The target was a ribbon-helix-helix CopG domain-containing protein from a hydrothermal vent metagenome, with the sequence: MTAKTERVTILTTPDFKNYLGEQAKNLGVSVSELIRMRCIEDTVPSSDEVLLKELITQSKKAISKANSSLDKGLNDIAETLAYLKNQRA

The starting design was an 89-residue minibinder: SLSAEEIRRIFAELFKKSTGGPLSVIVRLLYRRFEKYEDGRSELERLARENPDDPVLQRALEDFKNQPAYRDMLLVAKAFAQIQAELSQ

Co-folded model of the target and the binder:
């Protein structure tokens, strides 16, 4: 966890300020966090931002692997039931 | 020996804490697929115990003991819990 100790102040239009507020609200993050997320490709990200990005990547991989395991298991179930049906024929 | 009951308990706690964003929807859909898998696995387990001399059913039962689906679901739960904890800060 990295402490945020410095302040950056910018002058914006009212429309841009409202846009930032709405985007941050939609994502469930602070405006400061939103700005860090949107600028990450041009700067060295904070440790919190790196951690969140890694957790999201890890979650996507885990979900994909779990879906594959469930697909295989469901297919094996279907094959075993088909075996039983053919044994009765 | 992770059980289907333990998986259900873990995901119930996660869903109590989850917000409802797009990742939560994906995880809930994955969990529904796990329930279908477990229903089928439980039915095959019953059939195998009722037919102890059927080598195909006995092999199927043994294969499901080593099925990675339970481990893979646990990894999803852990990854999702870490994201929820990070977003709460």

The site was a long helical stretch of the target, faced by binder helices 2, 3 and 4. Hydrophobic target residues ran along it, among them Leu52, Leu55, Ile63, Leu70, Leu74, Ile77 and Leu84, bordered by polar ones such as Asn67, Ser69 and Asp71. All structures and binding effects described here were computed, and experiments might show something different.

The first variant, F34Y + V56I, altered binder Phe34, which lay against target Leu70, and binder Val56, which lay against target Tyr83. Predicted affinity was essentially unchanged, and the starting design remained the running best. Each new side chain kept its predecessor's partner, so the added hydroxyl and extra carbon apparently contributed little.

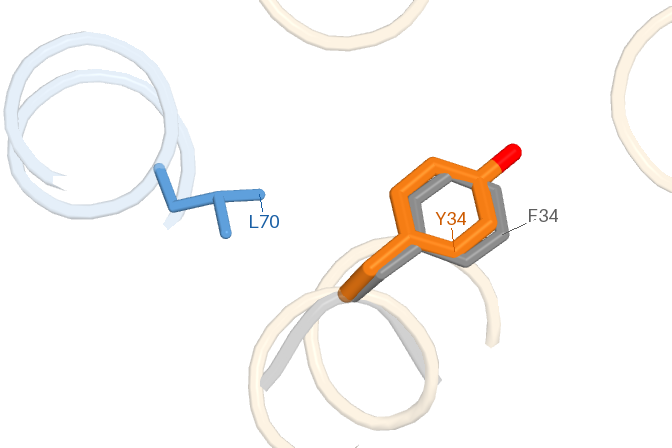
F34Y beside target Leu70, with the old side chain in gray, the new one in orange and the target in blue. These views use one predicted model apiece and draw its polar contacts as dashes; a bond that most other predictions lack is treated as absent in the text.

V76N + A79V changed binder helix 4, where Val76 contacted target Ala62 and Ile63 and Ala79 contacted target Ser59. The variant underperformed the starting design in silico by a wide margin and was discarded. It could not be placed on the target with confidence. Asparagine may have been costly to bury in a hydrophobic patch, or the branched valine may have crowded the target helix, but the two effects could not be separated.

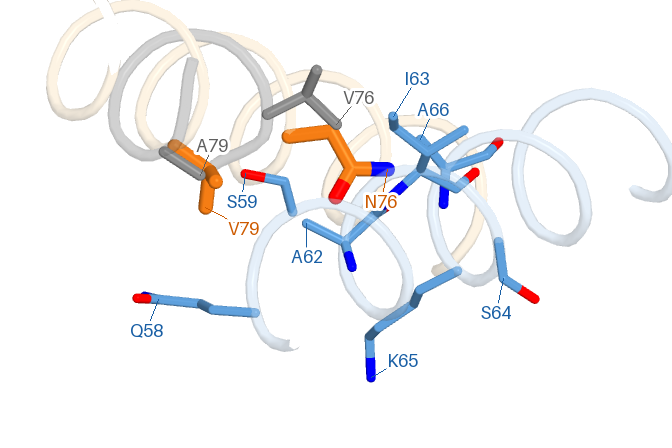
V76N + A79V overlaid on the earlier pose, with target residues including Ser59, Ala62 and Ile63.

In D72R + F80L, the edits replaced binder Asp72, which hydrogen-bonded to target Ser69 and rested against target Lys65 and Ala66, and binder Phe80, which only grazed target Ser59. Predicted affinity fell sharply, leaving the starting design in place. No reliable binding geometry emerged. Arginine would bring a long, positive side chain close to target Lys65, a plausible source of repulsion, although the loss of the phenylalanine may also have mattered.

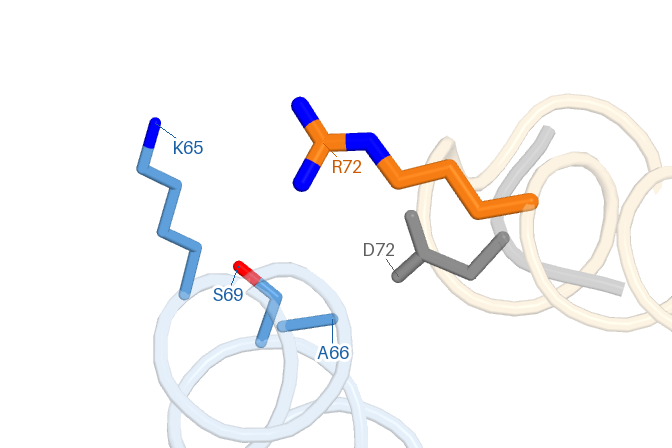
D72R with target Lys65, Ala66 and Ser69.

The single edit E86H replaced a binder glutamate that touched target Leu52 and sat near the negative charge of target Asp48. This variant outperformed the starting design in silico and became the running best. The histidine packed against target Asp48, Leu52 and Leu55. It probably helped by removing the repulsion between two carboxylates while offering a flat ring to the leucines.

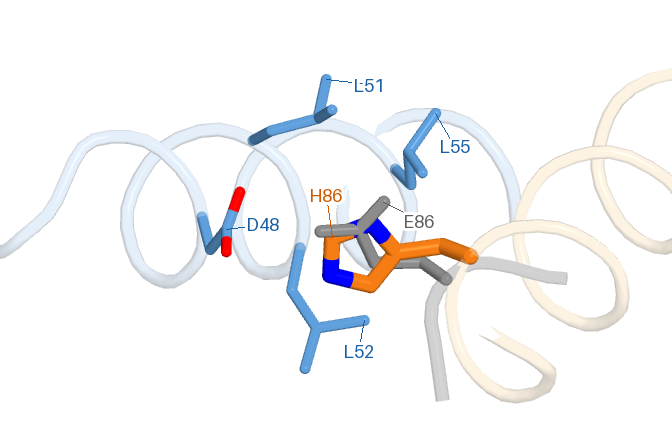
E86H with target Asp48, Leu51, Leu52 and Leu55.

With E86H carried forward, L2V shortened a leucine in binder helix 1 that had no persistent contact with the target. Predicted affinity held level, and the edit was not kept. The valine likewise found no steady partner, as expected of a position outside the interface.

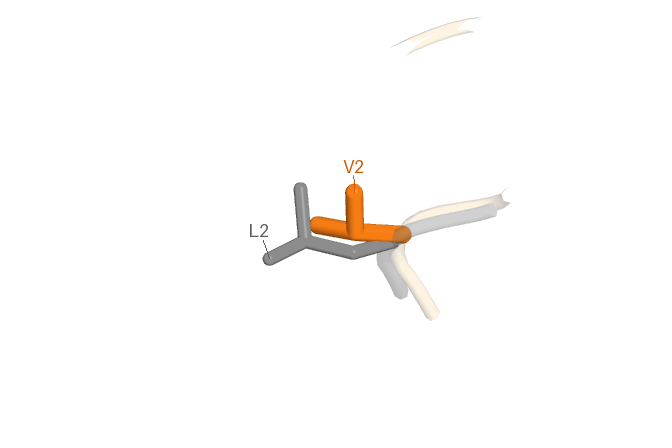
L2V, with no target residue near enough to be drawn.

G40M added a long side chain in binder helix 2, where Gly40 had only brushed target Ile77. The variant underperformed the running best in silico and was dropped. Methionine reached target Leu74 and Ile77, and binder Leu87 picked up a contact with target Leu52, so the contacts did not explain the decline. One possibility is that the added bulk strained the fit between the helices.

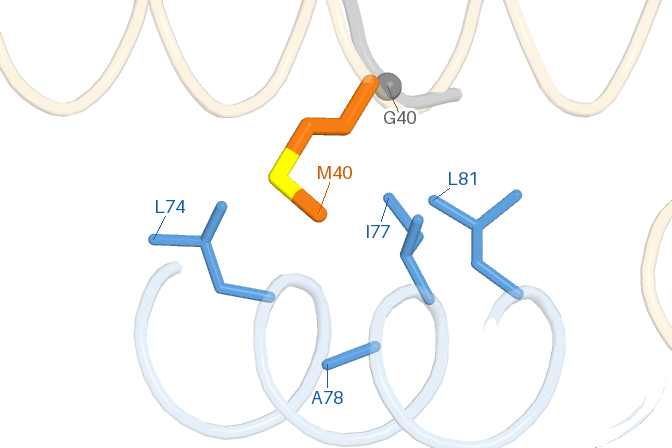
G40M with target Leu74, Ile77, Ala78 and Leu81.

I10E + V56E introduced glutamates at binder Ile10, which had no stable target contact, and binder Val56, which met target Tyr83 from helix 3. Predicted affinity rose, and both edits joined E86H in the running best. Binder Glu56 hydrogen-bonded to target Tyr83, lay against Leu84 and formed a salt bridge with Arg88. Binder Glu43 also gained packing with target Leu81 and a salt bridge to Lys85, while a few contacts disappeared, including the hydrogen bond from binder Asp54 to target Tyr83. Charge pairing with this basic end of the site was a likely reason for the gain, but neither edit was tested alone.

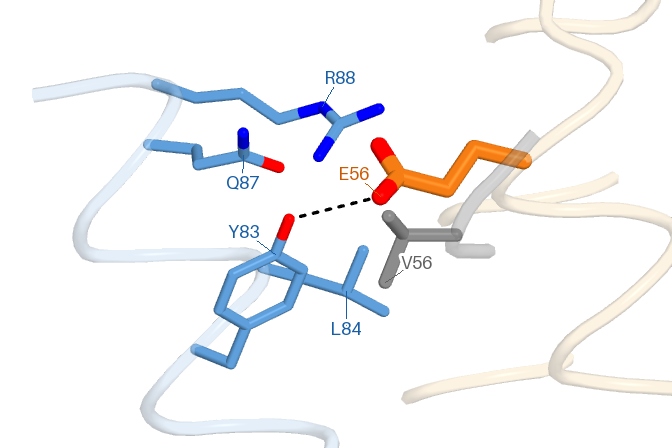
V56E with target Tyr83, Leu84, Gln87 and Arg88.

L44F enlarged binder Leu44, a helix 2 residue in contact with target Ile77. Predicted affinity fell relative to the new running best, so leucine was retained. The phenylalanine met target Thr80 instead, binder Tyr37 also lost target Ile77, and binder Glu43 lost its contacts with target Leu81 and Lys85. The rigid ring seemed to fit poorly and to disturb its neighbors.

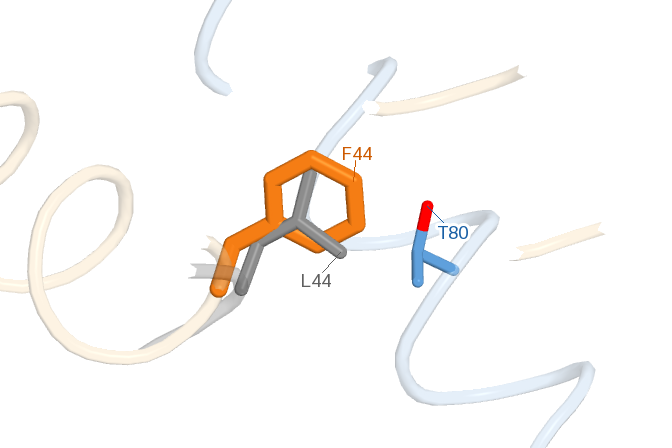
L44F beside target Thr80.

In binder helix 4, L75V replaced a leucine that made only glancing contact with target Ala62. The variant performed much like the running best in silico and was not adopted. Valine was just as loosely engaged with that alanine, which suggested a tolerant position at the rim of the interface.

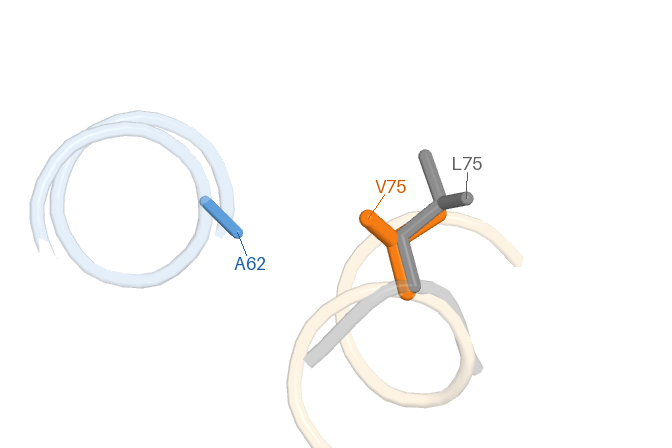
L75V beside target Ala62.

L30M + R33H altered neighboring turns of binder helix 2. Leu30 had covered target Ala66, Asn67 and Leu70, while Arg33 had hydrogen-bonded to target Asn67, lain along Leu70 and Leu74 and formed a salt bridge with Asp71. A large fall in predicted affinity followed, and neither edit was kept. Methionine contacted target Ile63 and Asn67, giving up Ala66 and Leu70. Histidine kept both target leucines but lost the bond to Asn67 and made a hydrogen bond to Asp71 in place of the salt bridge. Either the shifted packing or the loss of arginine's reach and charge could have been responsible.

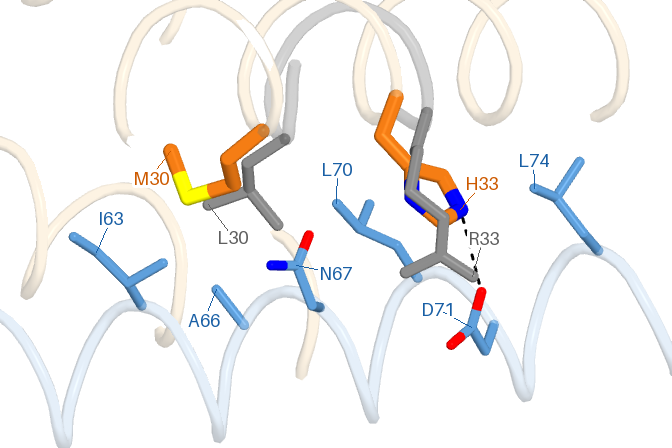
L30M + R33H with target Ile63, Ala66, Asn67, Leu70, Asp71 and Leu74.

F64W placed a larger aromatic residue in binder helix 3, where Phe64 sat against target Asp76, Ile77 and Thr80. In silico it underperformed the running best, which stayed as it was. Tryptophan touched target Gly73 and Ile77 but no longer Asp76 or Thr80, and the salt bridge between binder Glu56 and target Arg88 was lost. The indole was probably too large to sit as the phenyl ring had.

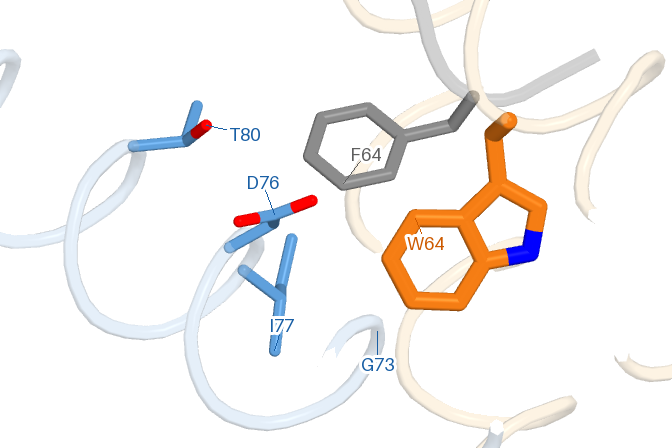
F64W with target Gly73, Asp76, Ile77 and Thr80.

F64V + D72T shrank the same phenylalanine and replaced binder Asp72, which contacted target Lys65, Ala66 and Ser69 and hydrogen-bonded to the serine. Predicted affinity fell steeply, and the variant was set aside. Valine reached only target Ile77, and threonine kept target Lys65 and Ala66 but lost Ser69 altogether. Reduced packing and the missing hydrogen bond may both have contributed.

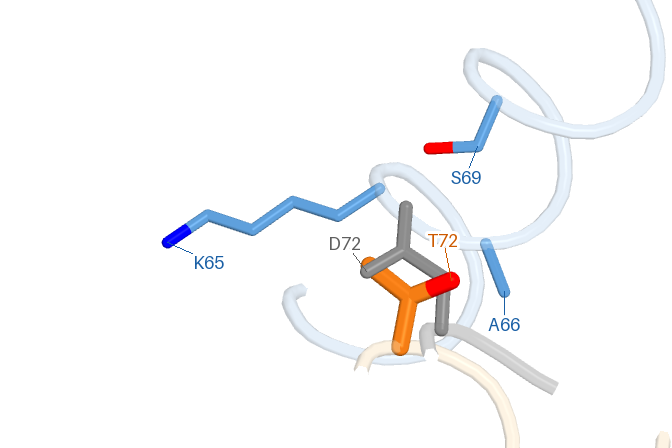
D72T with target Lys65, Ala66 and Ser69.

L30N changed binder Leu30 alone, putting a polar amide where leucine had met target Ala66, Asn67 and Leu70. The variant underperformed in silico and was not carried forward. Asparagine hydrogen-bonded to target Asn67 and touched Ile63 but, like methionine before it, gave up Ala66 and Leu70. Since both a polar and a nonpolar replacement lost these contacts, leucine's shape appeared to matter as well as its hydrophobicity.

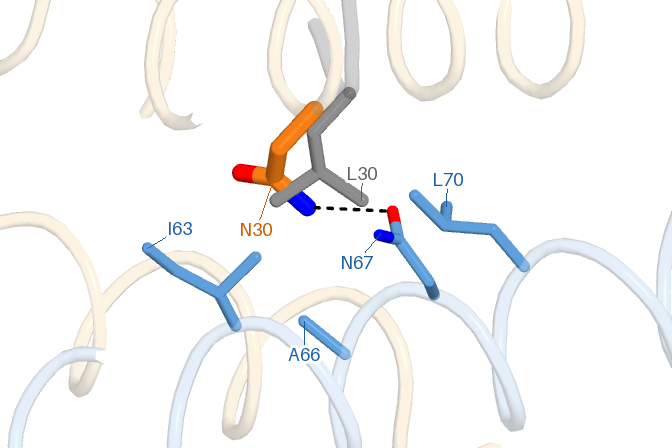
L30N with target Ile63, Ala66, Asn67 and Leu70.

Earlier in binder helix 2, L23M replaced a leucine that only skimmed target Ser59 and Ile63. There was no appreciable change in predicted affinity, and the running best was retained. Methionine found target Lys60, but this peripheral contact seemed to add little.

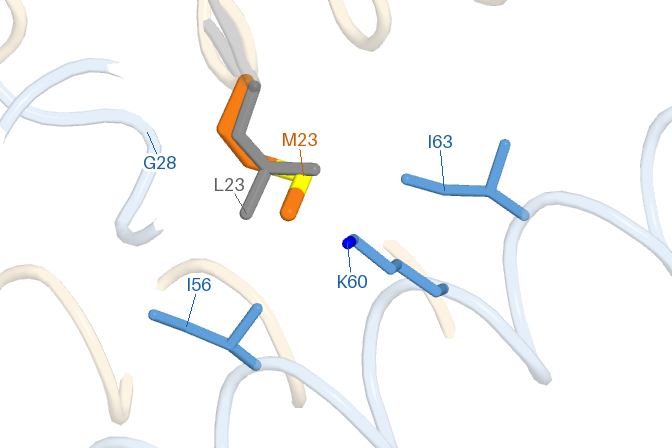
L23M with target Gly28, Ile56, Lys60 and Ile63.

A69S + D72Y edited binder Ala69, which lay against target Ser69 and Leu70, together with binder Asp72, the hydrogen-bond partner of that same target serine. The pair greatly underperformed the running best in silico and was rejected. The new binder serine hydrogen-bonded to target Ser69, including through the backbone, whereas tyrosine packed against target Lys65, Ala66 and Ser69 without the aspartate's hydrogen bond. Binder Leu30 and Arg33 both lost target Leu70. The result was consistent with a need for a small acidic residue at binder position 72, though the serine could have shared the blame.

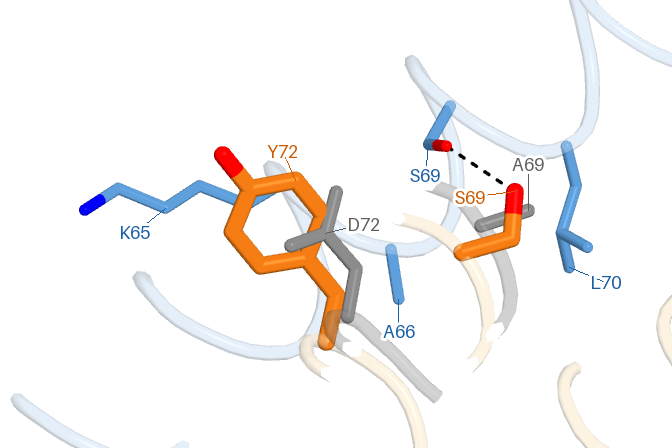
A69S + D72Y with target Lys65, Ala66, Ser69 and Leu70.

Q82L substituted a hydrophobic side chain for binder Gln82, which rested on target Leu55 from helix 4. Predicted affinity stayed about the same, and the edit was not taken up. Leucine kept that contact and binder Leu75 settled against target Ala62, so the position appeared to accept either a polar or a nonpolar side chain of this size.

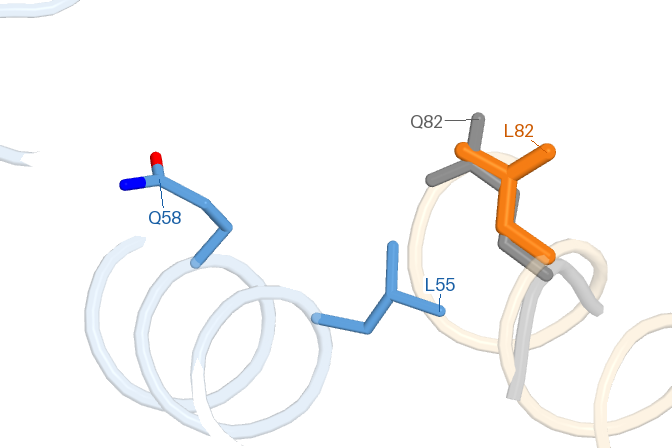
Q82L with target Leu55 and Gln58.

The best design overall was I10E + V56E + E86H, which outperformed the starting design in silico and had a confidently predicted interface. Its sequence was: SLSAEEIRREFAELFKKSTGGPLSVIVRLLYRRFEKYEDGRSELERLARENPDDPELQRALEDFKNQPAYRDMLLVAKAFAQIQAHLSQ

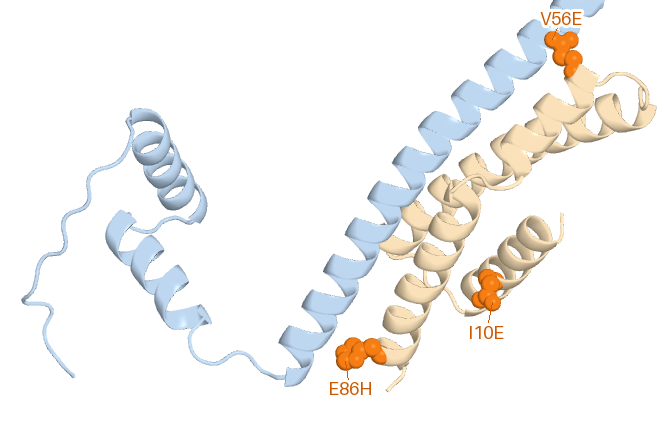
The whole final complex, with the target in pale blue, the binder in pale orange and the side chains changed by I10E + V56E + E86H as orange spheres.

Taken together, the predictions favored a binder that covered the target's hydrophobic stripe with closely fitted side chains. Single edits supported keeping binder Leu30 against target Ala66 and Leu70, and binder Leu44 and Phe64 around target Ile77. Paired edits gave less direct support to binder Arg33 opposite target Asn67 and Asp71, to small nonpolar residues at binder positions 76 and 79, and to binder Asp72 beside target Lys65 and Ser69. Every variant lacking that aspartate suffered a large predicted loss, although each also carried another edit.

At the ends of the site, the predictions favored attention to the target's charges: histidine rather than glutamate at binder position 86, near target Asp48, and, on the evidence of a paired edit, glutamate at binder position 56, near target Tyr83 and Arg88. The modest changes tried at binder positions 2, 23, 34, 75 and 82 made little difference. The predictions argued against added bulk at binder positions 40, 44 and 64, and against giving up fitted hydrophobic packing in the middle of the site, even in exchange for a new hydrogen bond.